A protein surface made largely of loops and crowded with acidic side chains poses a chemical problem. Carboxylates are comfortable in water, so a binder that covers them must replace the hydrogen bonds they lose, while also fitting the hydrophobic groups in between. The target here, a DUF2442 domain-containing protein, presents such a surface to an 85-residue helical minibinder.

Target sequence: MTDIEYVDVVAVKALPDFHLWVRFSNGHEGVRDFRPLIAEGGPMAAQLRDAAVFNGVYVNDDVPAWPNGYEIDATNLHLKMMQEGLLIKTEAAE

Starting binder: SEEAFRALLDEVYQILYGGAGDQGRPLRLVFKEIRALEGESEAEQRERLEEALDEAKEIEKQHPEFADVARAIERRIQEFLEEIQ

Predicted structure:
């Protein structure tokens, strides 16, 4: 059975050096270095090299989004962070 | 059936994100609506998938850049609706 685990991003926080903390709807969270994406991800991603743009990240209908209009698919981000060993499982408090 | 719905969901996801293109917020919201129906009754699925189908048709008309993808999603939803009659 080909099981895609569909998730949402429920929280993000910009960190120094173009790192992003991400929390997913399945209770996973982690920090990912976005410098490779900024360097290699095309014209929209390259705009994130402006720290004011990168630091403006927010959750827009369950995905990370930036003020320039750039968005990242949540399920694919989760998969890449899992493959990179960046995720821990944290249950929601309260 | 739950298996048939999951096939719909996975196929719509692949239509949206399996290629190189960025589909934008309107079609992402349609996918989100479809995804929310997993586990619901077939009656609920039918009702809300007909709404999602109407949304995809509106996106097709208003967003020519997404029209081919929107139409593919419409076709797949229509196929599912015929399966569950």
């Amino acid at each position: 059975m080909t099981d895609i685990e569909y998730v949402d991003v429920v929280a993000v926080k910009a960190l120094p050096d173009f790192h992003l903390w991400v929390r997913f709807s399945n209770g996973h969270e982690g920090v990912r270095d976005f410098r490779p994406l900024i360097a290699e991800g095309g014209p929209m991603a390259a705009q994130l090299r402006d720290a004011a743009v990168f630091n403006g990240v927010y959750v827009n209908d369950d995905v990370p989004a930036w003020p320039n209009g750039y968005e990242i698919d949540a399920t694919n981000l989760h998969l890449k962070m899992m493959q990179e060993g960046l995720l821990i499982k944290t249950e929601a408090a309260e | 059936s739950e298996e048939a719905f999951r096939a719909l969901l996975d196929e719509v996801y692949q239509i949206l994100y399996g290629g190189a293109g960025d589909q934008g917020r309107p079609l992402r919201l349609v996918f989100k609506e479809i995804r929310a129906l997993e586990g619901e009754s077939e009656a609920e699925q039918r009702e809300r998938l007909e709404e999602a189908l109407d949304e995809a048709k509106e996106i097709e008309k208003q967003h020519p850049e997404f029209a081919d993808v929107a139409r593919a999603i419409e076709r797949r939803i229509q196929e599912f609706l015929e399966e569950i009659q």

The site includes the target's loop residues I4 to D8, the acidic pair D61 and D62 between strand residues N60 and V63, and a loop from G69 to D73 leading to helical T75 and N76. All structures and effects on binding described here are computed, not measured. Each candidate mutates the running best, which at first is the starting binder.

## Candidate 1

Problem: What does D10→A/Y13→R do in the binder's first helix?

Solution: The modelled interaction gets weaker, and the starting binder stays the running best. Binder D10 had a hydrogen bond to target Y6, while Y13 lay against target Y6, D73 and T75 and hydrogen-bonded to D73. The mutant cannot be placed reliably on the target. Alanine has no polar side chain and arginine no aromatic ring, so either mutation could be responsible.

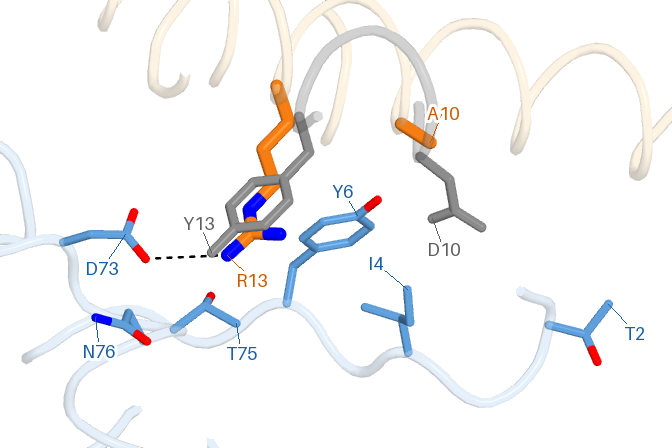
Y13→R and D10→A near target I4, Y6, D73, T75 and N76, with old side chains gray, new ones orange and target residues blue. Only one of the repeated predictions is pictured each time, with dashes for its possible hydrogen bonds; the discussion ignores those that don't recur across predictions.

## Candidate 2

Problem: How does the binder respond to Y17→S/R28→Q, which shortens a side chain in each of its first two helices?

Solution: The modelled interaction is about the same, so neither mutation is kept. Binder Y17 rested on target D73. R28 formed a salt bridge with target E71, touched V63 and hydrogen-bonded to the backbone of N60 and D61. Neither replacement holds a steady contact, which suggests these interactions add little in this design.

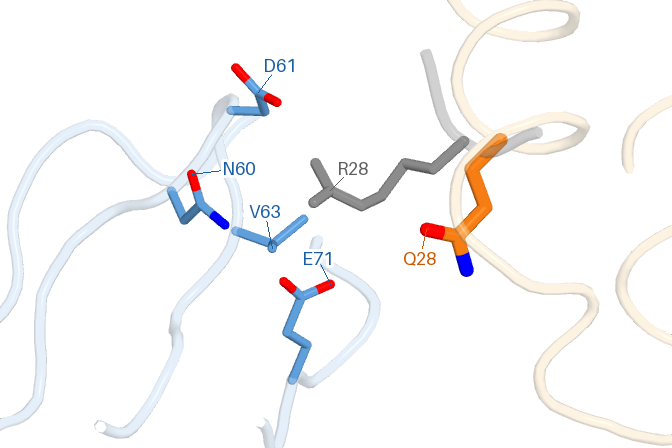
R28→Q beside target N60, D61, V63 and E71.

## Candidate 3

Problem: What follows from the charge reversals E40→K/E47→R, in a binder loop and the third helix?

Solution: No real change appears in the modelled interaction, and the running best stands. Neither position has a lasting contact with the target before or after. Positive charge might seem to suit an acidic partner, but here it makes no salt bridge.

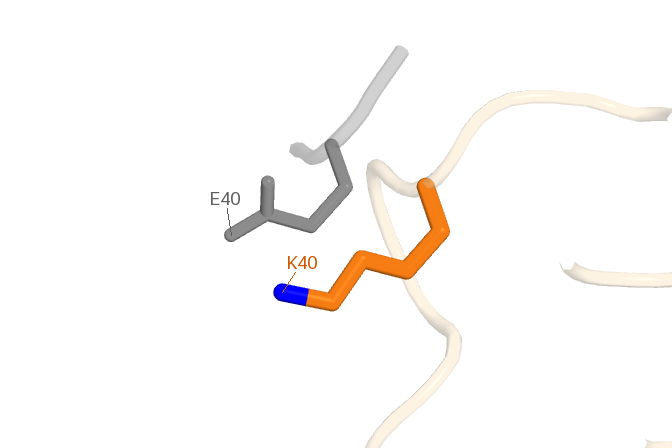
E40→K, with no target residue close enough to be drawn.

## Candidate 4

Problem: Does A4→L/G24→A, in the first helix and the loop after it, alter predicted binding?

Solution: It strengthens the modelled interaction, and this candidate becomes the running best. Neither residue steadily touches the target in either form. Elsewhere, binder L9 gains a backbone hydrogen bond to target Y6, and Y17 now meets and hydrogen-bonds to target N76, while R28 loses its bond to the N60 backbone. The effect appears indirect. Alanine might restrict the loop more than glycine does, but the two mutations cannot be separated.

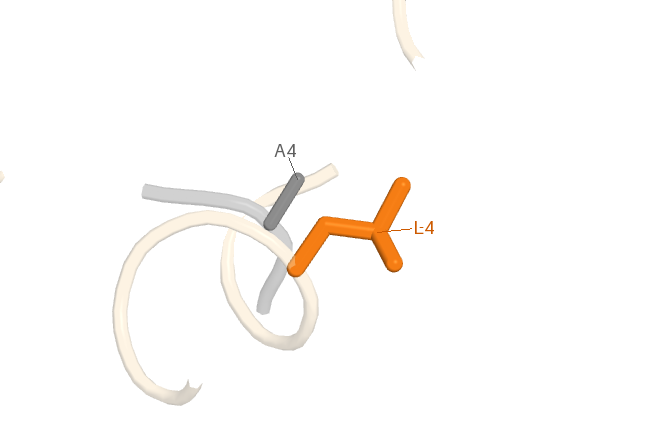
A4→L, with no target residue near enough to be shown.

## Candidate 5

Problem: What happens when L9→I/Q23→I places isoleucine in the first helix and the following loop?

Solution: A weaker modelled interaction results, and the pair is dropped. Binder I9 still touches target Y6 but lacks the backbone hydrogen bond of L9. Q23 lay against target Y70 and hydrogen-bonded to the E71 backbone, and I23 does neither. Binder Y17 also loses target N76, and D22 loses its bond to the D73 backbone. Exposed backbone needs polar partners, so removing the glutamine amide is a plausible cause, though I9 may contribute.

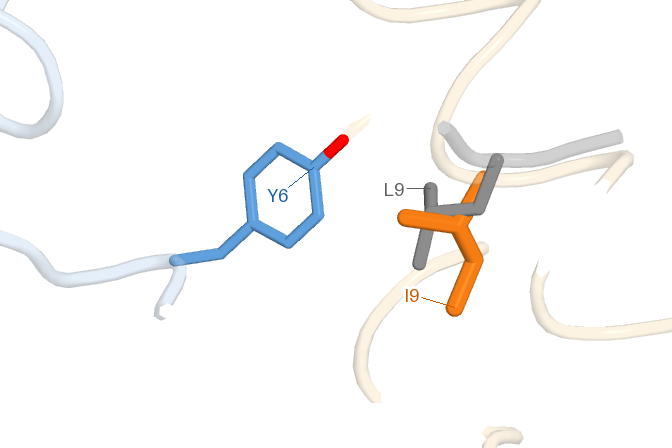
L9→I next to target Y6.

## Candidate 6

Problem: How does L9→F/R25→N fare, with a ring added to the first helix and a charge removed from the second?

Solution: The modelled interaction becomes much weaker, and the running best is retained. Binder L9 had nestled against target Y6, and R25 had formed salt bridges with target D61 and E71. No dependable bound arrangement emerges for the mutant. Crowding by phenylalanine and the missing charge are both possible explanations.

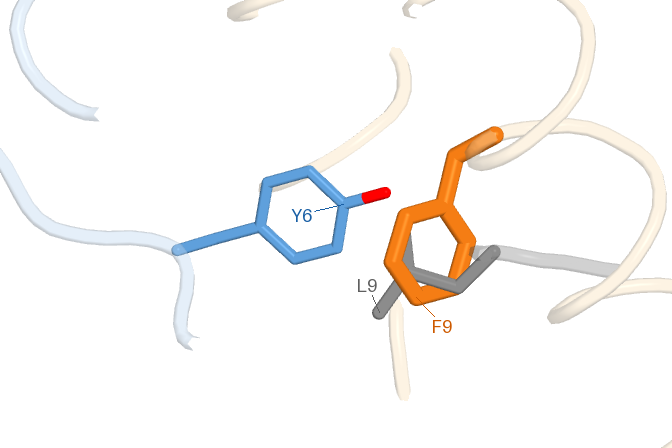
L9→F beside target Y6.

## Candidate 7

Problem: What is the effect of Y17→M alone, near the end of the first helix?

Solution: The modelled interaction gets much stronger, making this the running best. Binder M17 lies against target D73 and N76 as the tyrosine did, but without its hydrogen bond to N76. Binder D22 also comes into contact with D73. A flexible methionine may fit here more easily than a rigid ring, although the contacts alone do not explain so large a gain.

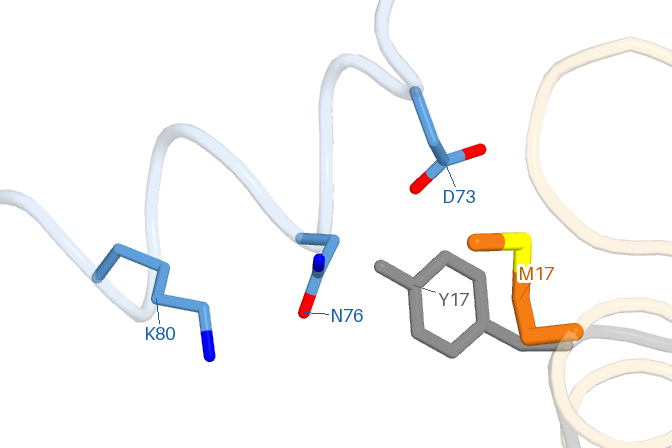
Y17→M near target D73, N76 and K80.

## Candidate 8

Problem: What comes of Q14→L/L16→F, both in the first helix?

Solution: This pair makes the modelled interaction stronger and joins the running best. Binder Q14 only grazed target M1 and I4, whereas L14 settles against I4. F16 brushes target D73, where L16 had no regular contact, and D22 no longer leans on D73. Pairing leucine with isoleucine is a reasonable source of the gain, but neither mutation is tested alone.

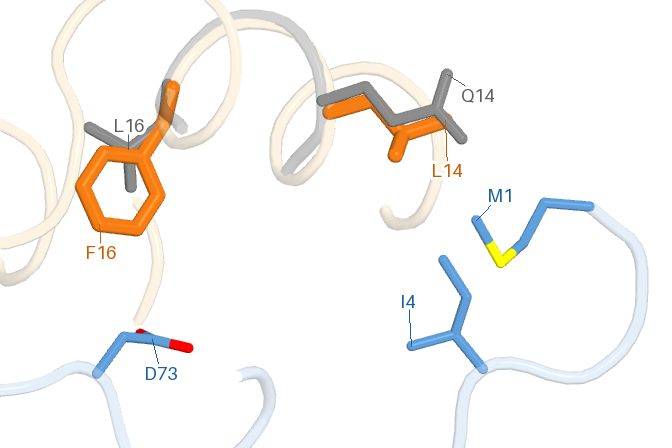
Q14→L and L16→F with target M1, I4 and D73.

## Candidate 9

Problem: Do the conservative mutations F16→Y/R35→K, in the first and second helices, make a difference?

Solution: They leave the modelled interaction much weaker and are discarded. Binder Y16 gains a hydrogen bond to target D73. K35 still touches target Y6, but lacks the arginine's hydrogen bond to the Y6 backbone and its salt bridge with D8. Arginine's broad guanidinium group can serve several partners at once, which lysine does less readily. That probably matters here, though a cost from Y16 cannot be excluded.

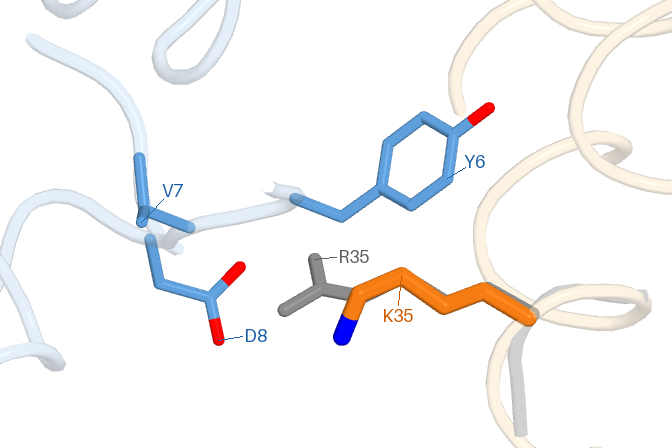
R35→K beside target Y6, V7 and D8.

## Candidate 10

Problem: Where does R6→L/Y13→V lead, with two aliphatic side chains in the first helix?

Solution: The modelled interaction weakens greatly, so the running best stays. Binder R6 had hydrogen-bonded to the backbone of target I4 and lain along Y6. Y13 had spanned target Y6, D73 and T75, with hydrogen bonds to D73 and the N76 backbone. The prediction finds no trustworthy placement for the mutant. Neither new side chain can hydrogen-bond, and the loss cannot be assigned to just one.

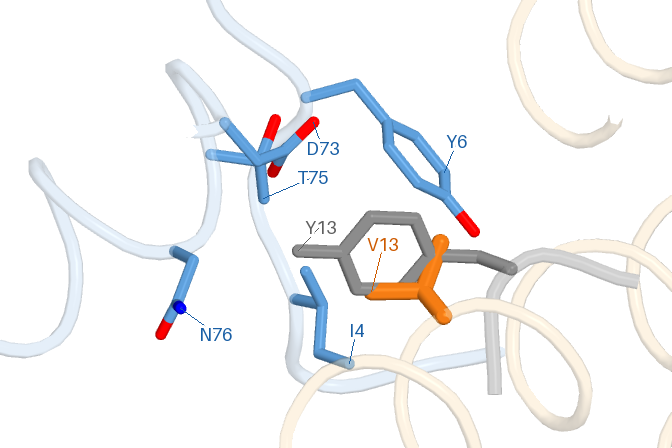
Y13→V near target I4, Y6, D73, T75 and N76.

## Candidate 11

Problem: What does R25→N do by itself in the second helix?

Solution: On its own it makes the modelled interaction much weaker, and it is not kept. The salt bridges from binder R25 to target D61 and E71 give way to a faint contact with E71. Binder D22 and Q23 also lose their hydrogen bonds to the backbone of target D73 and E71. The long, charged arginine apparently both pairs with the acids and steadies the neighbouring binder loop. This mutation could account for much of the loss in candidate 6.

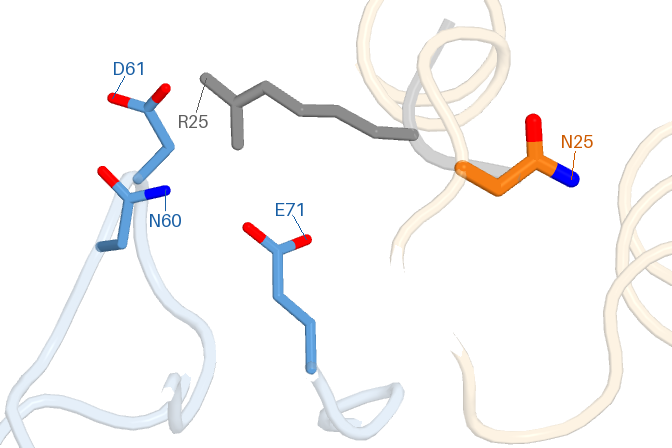
R25→N facing target N60, D61 and E71.

## Candidate 12

Problem: How does F31→L, which exchanges one hydrophobic residue for another in the second helix, affect the complex?

Solution: The modelled interaction is much weaker, and phenylalanine stays. Binder F31 rested against target Y6, a contact L31 does not maintain. New hydrogen bonds from binder R28 and R35 to the backbone of target D61 and V7 do not compensate. The position seems to need the reach or flat face of a ring.

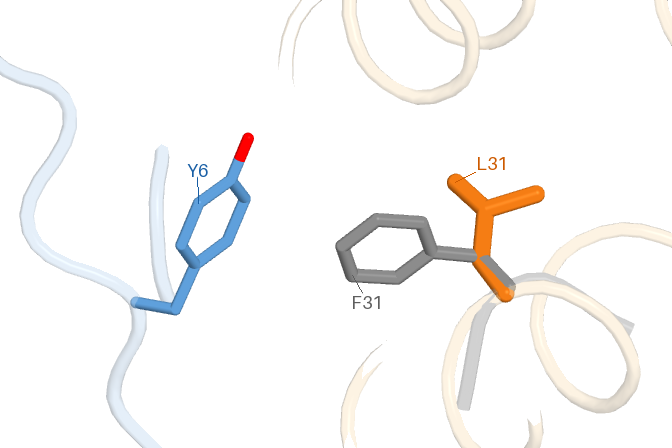
F31→L next to target Y6.

## Candidate 13

Problem: What results from R6→K/Y13→H, which keeps a positive charge and a ring in the first helix?

Solution: The result is a much weaker modelled interaction, and the running best is unchanged. Binder K6 keeps the bond to the target I4 backbone and adds a salt bridge with D3, but leaves Y6. H13 still touches target Y6 and hydrogen-bonds to D73, yet loses T75 and the N76 backbone. Elsewhere, binder D10 loses target I4 and L29 gains D61. Both replacements are smaller, so poorer coverage is a possible cause.

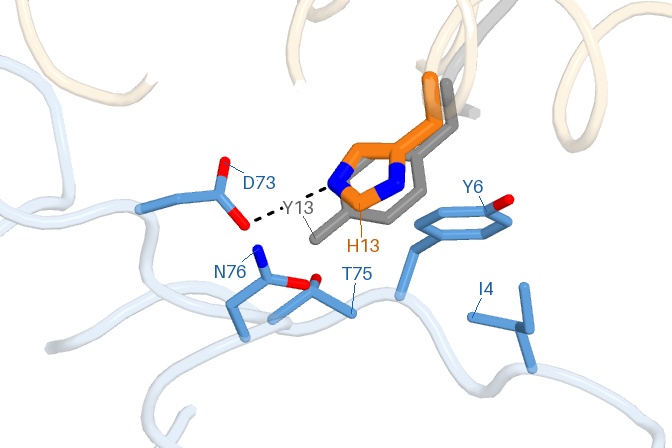
Y13→H among target I4, Y6, D73, T75 and N76.

## Candidate 14

Problem: How does the single mutation Y13→K play out?

Solution: It greatly weakens the modelled interaction and is set aside. Binder K13 touches target Y6 and T75 and forms a salt bridge with D73, while R28 gains a hydrogen bond to the D61 backbone. However, the tyrosine's close fit against D73 and its bond to the N76 backbone are gone. Charge pairing seems a poor substitute for a broad ring tipped with a hydroxyl.

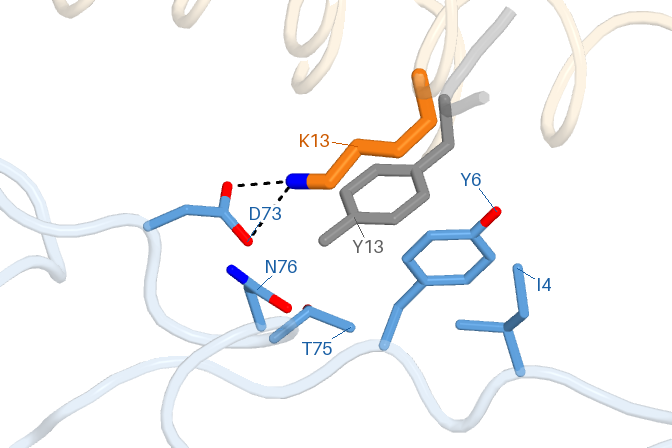
Y13→K among target I4, Y6, D73, T75 and N76.

## Candidate 15

Problem: And what does Y13→H do with binder R6 left in place?

Solution: Here too the modelled interaction gets much weaker, so tyrosine remains. As in candidate 13, binder H13 keeps target Y6 and the hydrogen bond to D73 but misses T75 and N76. Histidine alone is therefore enough for a large loss, probably because it is too short to span the site. The effect of R6→K remains unknown.

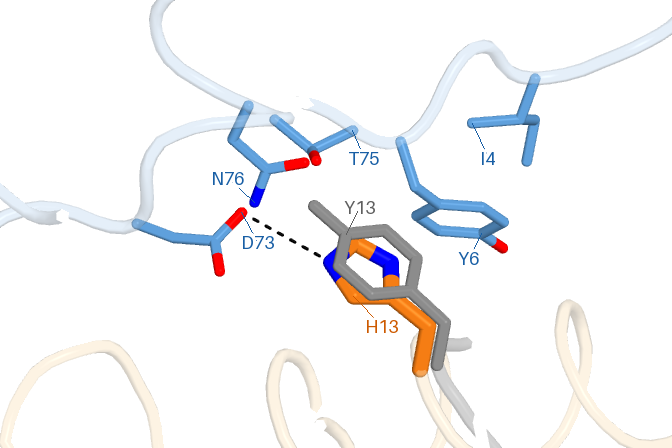
Y13→H alone, with target I4, Y6, D73, T75 and N76.

## Candidate 16

Problem: What happens with L9→V/M17→N, two shorter side chains in the first helix?

Solution: A large drop in modelled binding follows, and neither is carried forward. Binder V9 still contacts target Y6, but N17 only skims D73 and N76, and Q23 loses its bond to the target E71 backbone. Asparagine may lack methionine's nonpolar reach. Serine here in candidate 2 made little difference, but that comparison was against tyrosine. Valine may share the responsibility.

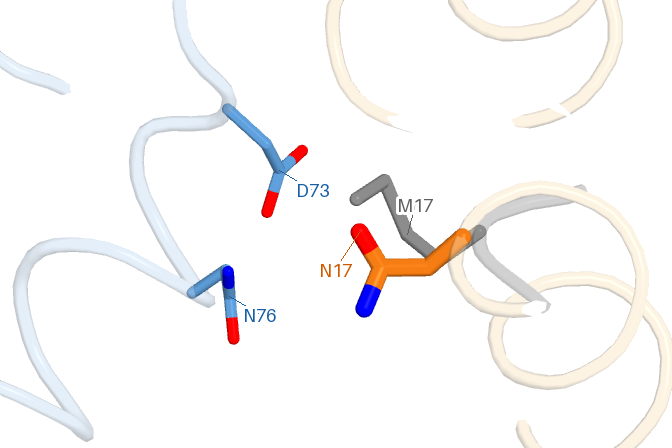
M17→N near target D73 and N76.

## Candidate 17

Problem: How does L29→R/K32→V, which moves a positive charge along the second helix, turn out?

Solution: The modelled interaction ends up much weaker, and the running best holds. Binder K32 had a salt bridge with target D62 and a hydrogen bond to the D61 backbone, while L29 lightly touched D61. Neither replacement keeps a steady contact, and binder Q23 again loses the E71 backbone. The relocated charge apparently cannot take over the lysine's role, though the two mutations are not separated.

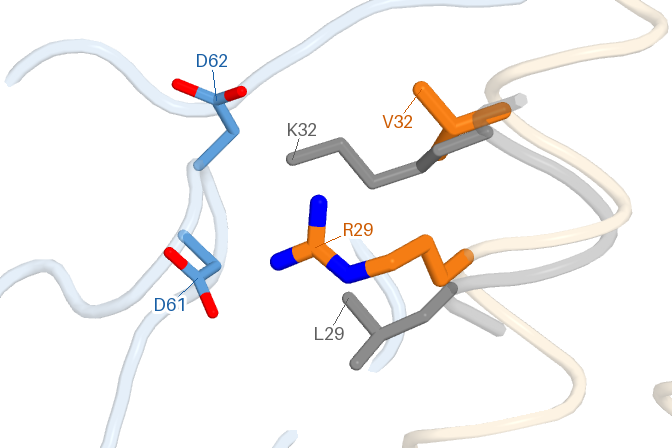
K32→V and L29→R beside target D61 and D62.

## What this target wants

The overall best is candidate 8, carrying A4→L/Q14→L/L16→F/Y17→M/G24→A. Its interface is confidently predicted, and its modelled interaction is much stronger than that of the starting binder.

Final binder: SEELFRALLDEVYLIFMGGAGDQARPLRLVFKEIRALEGESEAEQRERLEEALDEAKEIEKQHPEFADVARAIERRIQEFLEEIQ

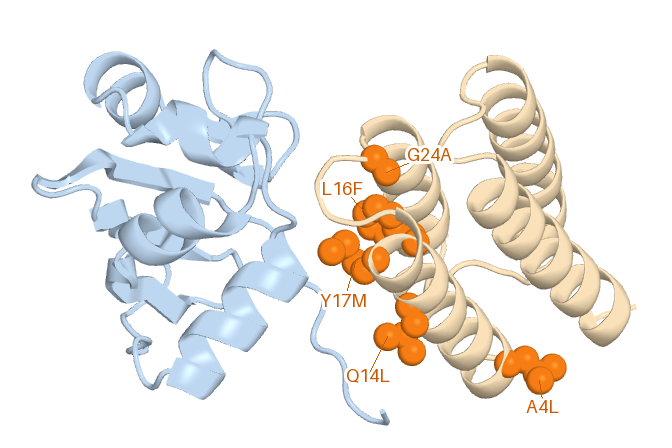
The whole final complex, with the target pale blue, the binder pale orange and side chains that differ from the start as orange spheres.

The predictions favor surrounding target Y6 with binder R6, L9, D10, Y13, F31 and R35. Single mutations give the clearest support to tyrosine at 13, which reaches from Y6 across to N76, and phenylalanine at 31. They also favor methionine over tyrosine at binder position 17, against target D73 and N76, and arginine at 25, between target D61 and E71.

Evidence from paired mutations is less certain. It favors binder L14 against target I4, K32 at D62, R35 at D8, and a polar Q23 at the E71 backbone. Binder L4, F16 and A24 come from favorable pairs, with their individual roles unresolved.

The predictions argue against shrinking the aromatic residues at 13 and 31, removing the positive charge at 25, or trading Y13 for a salt bridge. Positive charge added away from the interface brings no modelled benefit. What they favor is close nonpolar and aromatic contact, with long basic side chains placed where they can reach the target's acids.